Q: The target is an XRE-family helix-turn-helix domain from a DNA-binding transcriptional regulator of Cyclobacteriaceae.

Target sequence: MNSKEQFGNKLTELRKGRNLTQVQLAERSGLDRPYISGIEQGKRNVSLEVIAKLAQALEIEIKTFFEE

Starting design, a 93-residue minibinder: MTAEDILKLIEAGVPEEEIAAKVVKAMDEGDPNFLLNFPPATAEVIEKSIDVLANAIAVHGPRVAGDPEKNDRHFEVYSAAIRKQKKNLKALQ

Structure prediction before any mutation:
Amino acid sequence: MNSKEQFGNKLTELRKGRNLTQVQLAERSGLDRPYISGIEQGKRNVSLEVIAKLAQALEIEIKTFFEE
Amino acid sequence: MTAEDILKLIEAGVPEEEIAAKVVKAMDEGDPNFLLNFPPATAEVIEKSIDVLANAIAVHGPRVAGDPEKNDRHFEVYSAAIRKQKKNLKALQ
């Protein structure tokens, strides 16, 4: 599993753990839903700038994205 | 700069934010793959290195936001480096 697939799967897990839809996460992070969908499907690398926004929206630390 | 230099700065008590800034500069000025070569360290130092790398991601993001190829290259290196250090930490426990 490559890095973007690993990050995408973890993002889905963390988002669902907070009971958020992709739309709701997009609203909280200031991103658009298609962008989040592409990250979660492992079809695009997340922007480094966006990692911080997602962490903030999910109320987690950045390093949590890289935990098993 | 080398991955060993990062650990030496941590051991010397340099603030993690200051180390993160040095990491970002080194990645932009040279080959970011130096982050993949962390030598053995104690669990405490490895944990702090992960915090430094996460801090570096936050600092680095705005600097590469307009350059998708550079962003992707650096994301791959940060991801691999953090995951490798988490694996190294687990091996000590």

How does the design sit on the target?

A: Every structure and outcome here is computed, and none comes from an assay. The binder's helices 4 and 5 cover a hydrophobic patch that includes target Leu48, Ile51, Ile62 and Phe66. Helix 4 contributes Ala54, Ile57 and His60, while helix 5 supplies Phe75, Tyr78 and Ile82. Hydrogen bonds and salt bridges line the edges.

Q: What does the binder edit Ala54→Val do to affinity?

A: It sharply reduces predicted affinity. Alanine rests against target Ile62. Valine also reaches target Lys63, but binder Ile50 loses that lysine and binder Ile57 loses target Ile51. The branched side chain may nudge helix 4 out of place.

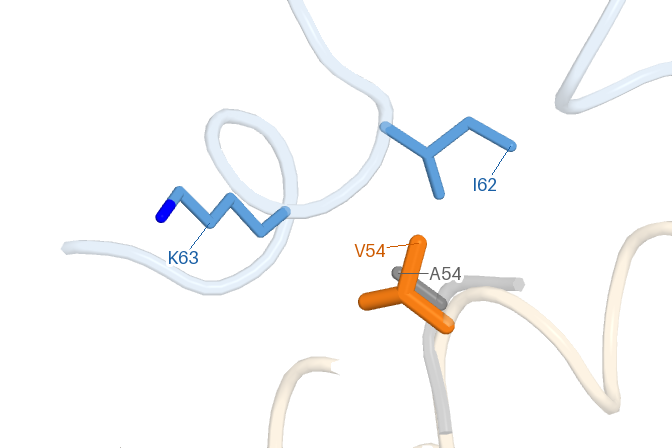
Ala54→Val beside target Ile62 and Lys63, with the old side chain gray, the new one orange and target residues blue. These views use one predicted model apiece and draw its polar contacts as dashes; the text goes by what most predictions agree on, which may be fewer bonds.

Q: How does Val64→Tyr with Tyr78→Leu look for binding?

A: Very poor; modelled binding deteriorates greatly. Originally, binder Tyr78 lies against target Leu48 and binder Val64 grazes it. This candidate cannot be placed reliably on the target, and neither edit can be blamed alone.

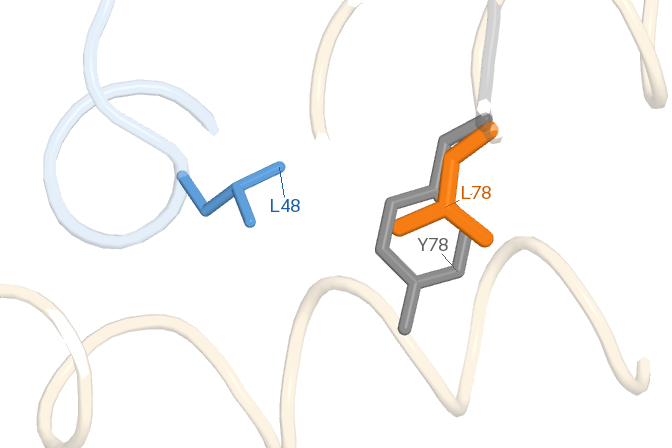
Tyr78→Leu with target Leu48.

Q: I need a binder at least as good as the best design so far. Does Gly61→Leu clear that bar?

A: No, it is predicted to fall far short. The glycine, in helix 4, just brushes target Leu48 and Glu49. With leucine no dependable complex emerges, perhaps because there is no room for a bulky side chain.

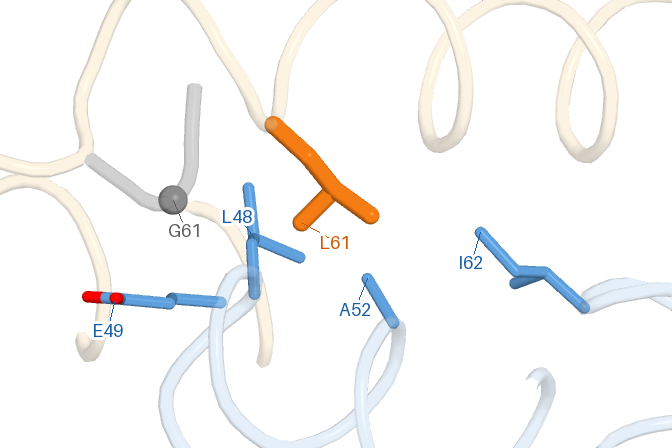
Gly61→Leu among target Leu48, Glu49, Ala52 and Ile62.

Q: Is Ala54→Trp better, worse or the same for binding?

A: Far worse, by prediction. Alanine fits against target Ile62, whereas the tryptophan candidate has no convincing placement. Together with valine, this suggests a tight space.

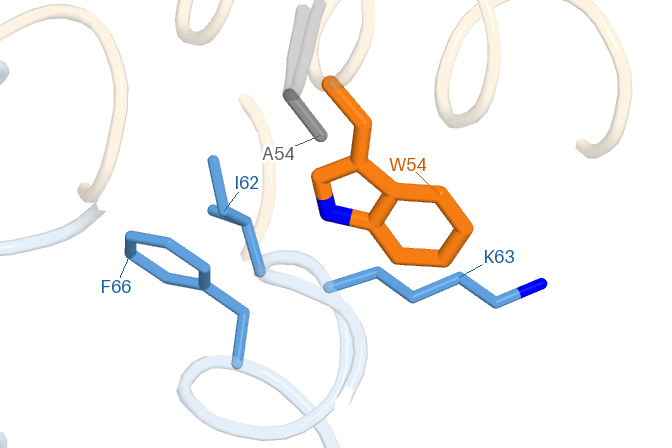
Ala54→Trp near target Ile62, Lys63 and Phe66.

Q: Is binding impaired by Ala80→Lys?

A: Not at all; computed binding is enhanced, and the edit is carried forward. Neither residue at this helix 5 position keeps a steady hold on the target, so the contacts do not explain the gain.

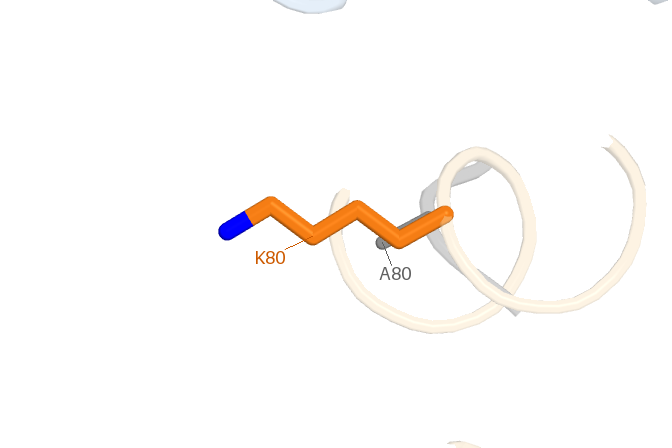
Ala80→Lys, with no target residue near enough to draw.

Q: What consequence does Ser79→Thr with Arg83→His have for binding?

A: Predicted binding becomes weaker. Binder Ser79 hydrogen-bonds to target Ser3, and binder Arg83 lies along target Gln6. Threonine touches Ser3 without that bond, and the shorter histidine misses Gln6, though both positions keep target Phe66. Either loss could matter.

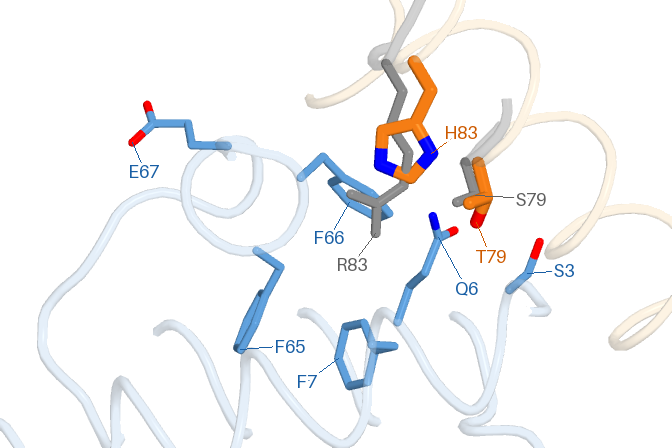
Ser79→Thr and Arg83→His with target residues including Ser3, Gln6 and Phe66.

Q: What does Glu76→Lys do to affinity?

A: It reduces expected affinity. The helix 5 glutamate hydrogen-bonds to target Ser3, which lysine hardly reaches. A carboxylate can accept a hydrogen bond and lysine's charged amine cannot, a plausible reason for the drop.

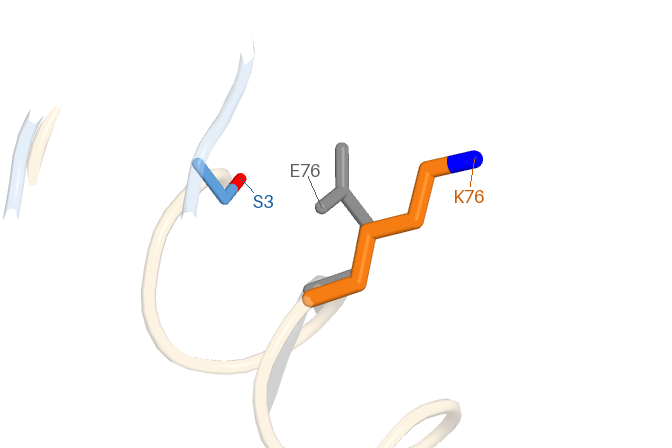
Glu76→Lys beside target Ser3.

Q: How does Ala58→Lys with Leu92→Ala look?

A: Promising: modelled binding improves, and both edits are kept. In helix 4, Ala58 skims target Ile62, and lysine also skims target Ala52. Binder position 92 has no lasting target contact either way. Binder Phe75 picks up target Asn45, but these small changes do not show which edit helps.

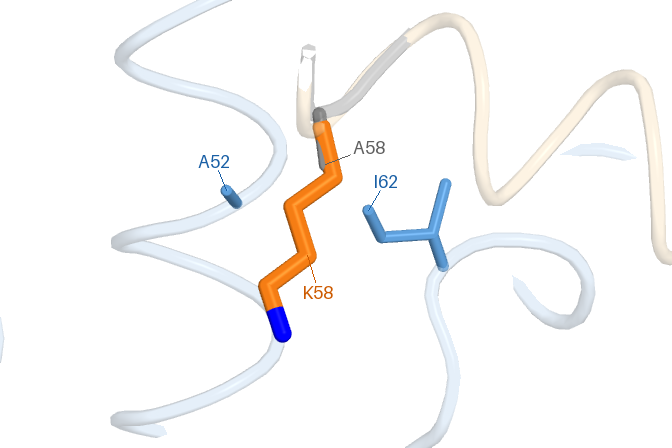
Ala58→Lys near target Ala52 and Ile62.

Q: Does Ala54→Pro at least match the best design so far?

A: No, its predicted binding falls short. Like valine, proline keeps target Ile62 and adds Lys63, while binder Ile50 loses that lysine. Again a larger residue seems to disturb the fit, and proline may also strain the helix.

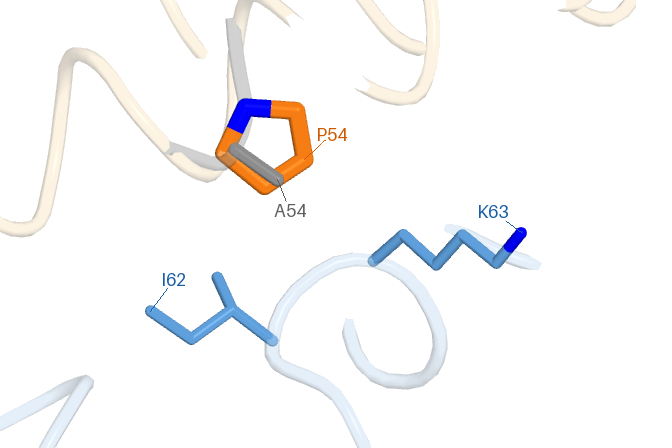
Ala54→Pro beside target Ile62 and Lys63.

Q: Is the candidate with Val24→Ile and Arg83→Lys better, worse or the same?

A: Worse in computed binding. Binder position 24, in helix 2, makes no regular target contact. Lysine keeps arginine's contacts with target Gln6 and Phe66, even adding a hydrogen bond to Gln6, but binder His60 loses target Leu48. An extra bond does not guarantee a gain, and either edit could be responsible.

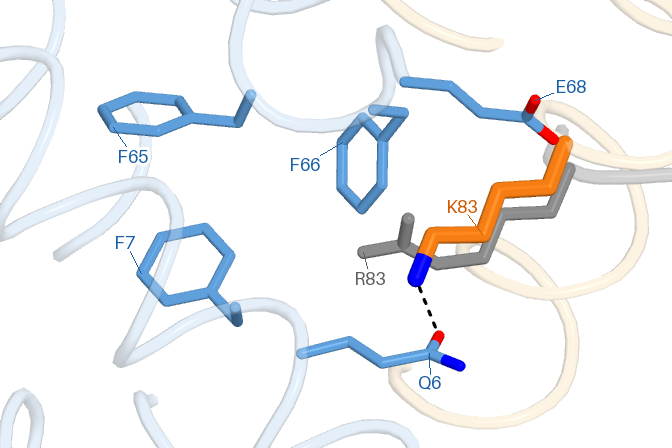
Arg83→Lys with target residues including Gln6 and Phe66.

Q: Is binding impaired by Asn71→His with Phe75→Gly?

A: Yes, predicted binding is severely impaired. In helix 5, Asn71 hydrogen-bonds to the backbone of target Val46 and Leu48, while binder Phe75 nestles among target residues including Phe7, Val46, Leu48 and Ile51. The candidate has no reliable bound arrangement. Losing the amide, the ring or both probably removes an anchor.

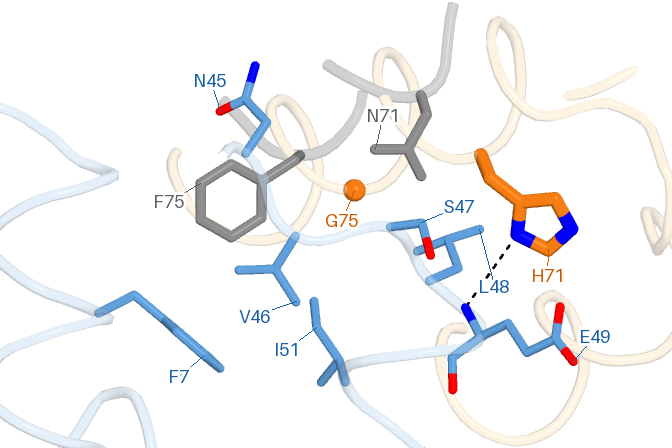
Asn71→His and Phe75→Gly with target residues including Phe7, Val46, Leu48 and Ile51.

Q: What follows for binding from Ile57→Phe with Val64→Leu?

A: Modelled binding becomes much weaker. Binder Ile57 fits against target Leu48, Ile51, Ile62 and Phe66, and binder Val64 meets the same leucine. With both enlarged, the placement becomes uncertain. The replacements are still hydrophobic, so size or shape is the likelier problem.

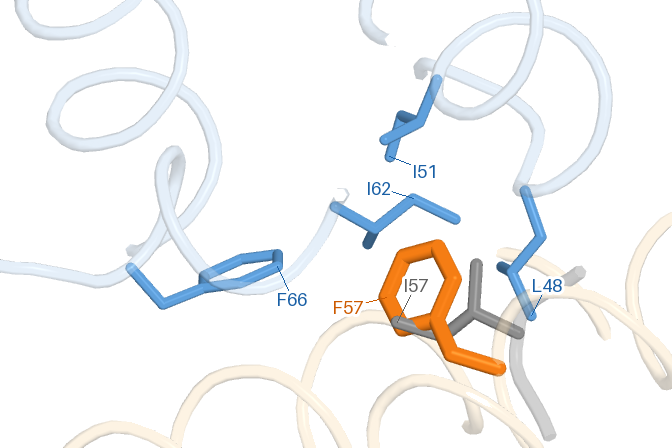
Ile57→Phe among target Leu48, Ile51, Ile62 and Phe66.

Q: What does His60→Tyr do to affinity?

A: It greatly lowers predicted affinity. Histidine sits against target Leu48, whereas tyrosine only grazes it. The longer side chain may be unable to settle in the same space.

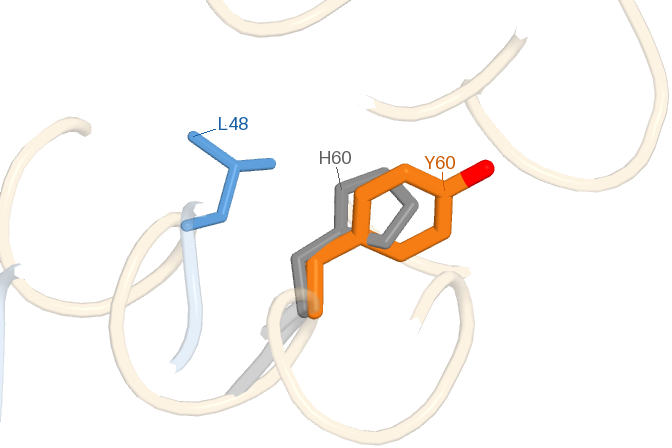
His60→Tyr beside target Leu48.

Q: How does Lys86→Tyr look for binding?

A: Promising: computed binding improves, and the edit is retained. The helix 5 lysine lies against target Phe66 and Glu67, forming a salt bridge with the latter. Tyrosine still touches both, but trades the bridge for a hydrogen bond to the backbone of target Lys63. A ring tipped with a hydroxyl seems to suit this partly hydrophobic edge.

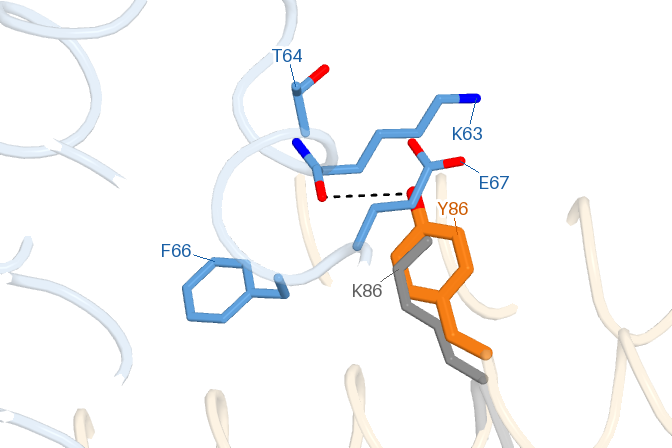
Lys86→Tyr with target Lys63, Thr64, Phe66 and Glu67.

Q: Does Ala65→Val reach the bar set by the best design so far?

A: Yes, it roughly matches it in predicted binding, but is not adopted. This binder loop position goes from brushing target Glu49 to resting on it. More hydrophobic contact with a charged residue may offer little.

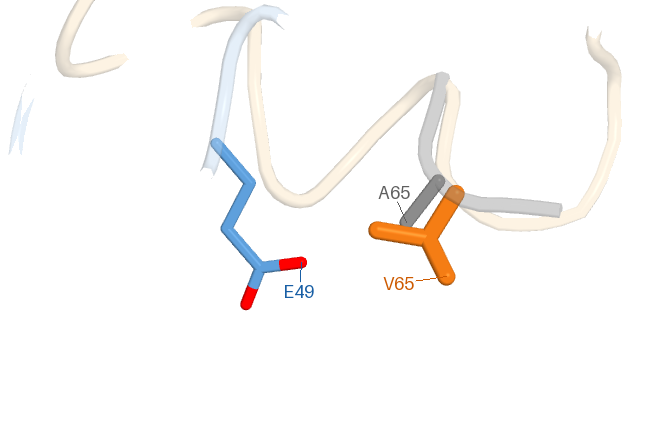
Ala65→Val beside target Glu49.

Q: Is the reversal Lys80→Ala better, worse or the same?

A: About the same in modelled binding, so lysine stays. It now lightly touches target Ser3, while alanine has no persistent contact. Its earlier advantage does not show in this background, and the contacts do not say why.

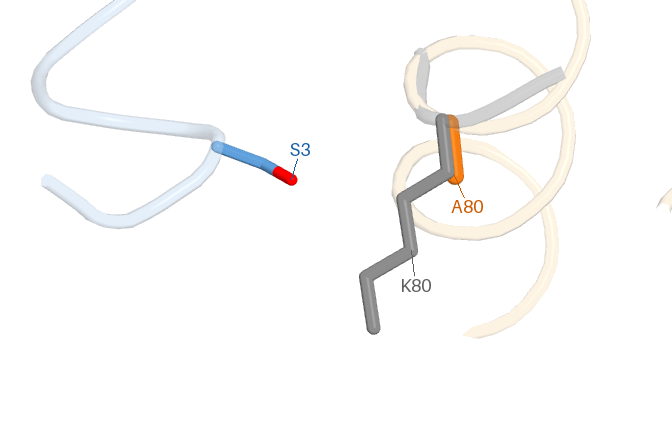
Lys80→Ala near target Ser3.

Q: Is binding impaired by Asp51→Trp?

A: No, expected binding is about preserved, and aspartate stays. From helix 4, it forms a salt bridge with target Lys63 but sits near the like charge of target Glu61. Tryptophan lies against both, and binder Lys58 settles onto target Ile62. Added packing and relieved repulsion may offset the lost bridge.

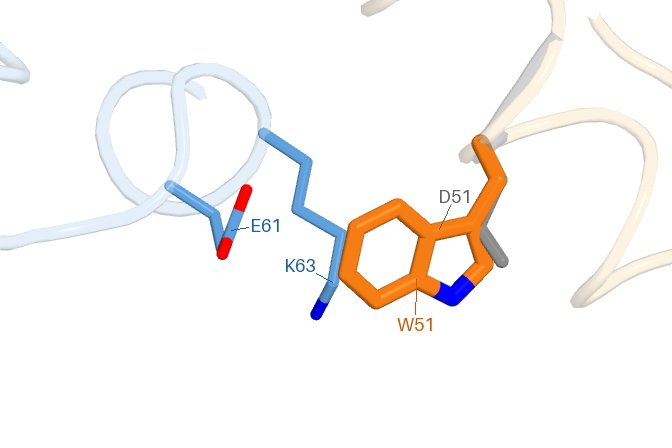
Asp51→Trp with target Glu61 and Lys63.

Q: What consequence does Ile57→Tyr with Lys87→Asn have?

A: Predicted binding becomes far weaker. Tyrosine keeps target Leu48 and Ile51 but loses Ile62 and Phe66. Binder Ala54 and His60 lose their packing too, although binder Lys58 gains target Ile62 and binder Phe75 gains target Lys4. Binder position 87 merely acquires a faint touch of target Glu68. Crowding at 57 is plausible, but that edit is not isolated.

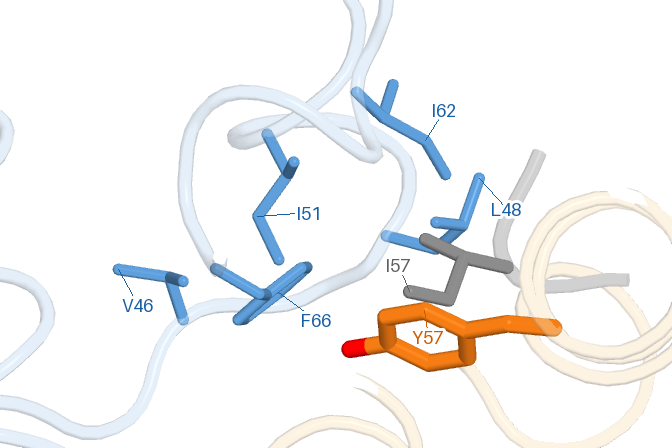
Ile57→Tyr among target Val46, Leu48, Ile51, Ile62 and Phe66.

Q: Which design is best overall?

A: The one carrying Ala58→Lys, Ala80→Lys, Lys86→Tyr and Leu92→Ala. It is predicted to bind far better than the start, with a confidently modelled interface.

Final sequence: MTAEDILKLIEAGVPEEEIAAKVVKAMDEGDPNFLLNFPPATAEVIEKSIDVLANAIKVHGPRVAGDPEKNDRHFEVYSKAIRKQYKNLKAAQ

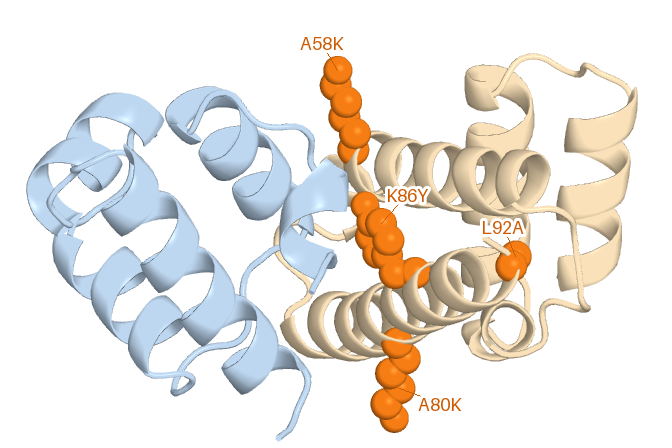
The final complex, with the target pale blue, the binder pale orange and side chains that differ from the start as orange spheres.

Q: What does this target want from a binder?

A: The predictions favor a close fit over target Leu48, Ile51, Ile62 and Phe66. On binder helix 4, that means small residues at Ala54 and Gly61, a branched aliphatic at Ile57 and the compact ring of His60. On helix 5, they favor keeping aromatic Phe75 and Tyr78, although the evidence for these and Ile57 comes from paired edits.

Around that core, they favor hydrogen-bonding side chains: binder Glu76 for target Ser3, and binder Tyr86 for the backbone of target Lys63. Paired edits also support keeping binder Asn71, Ser79 and Arg83. Binder positions 51, 65 and 80 appear more tolerant. The predictions argue against adding bulk at binder positions 54, 57, 60 and 61, reversing the charge at 76, or removing Asn71 and Phe75 together.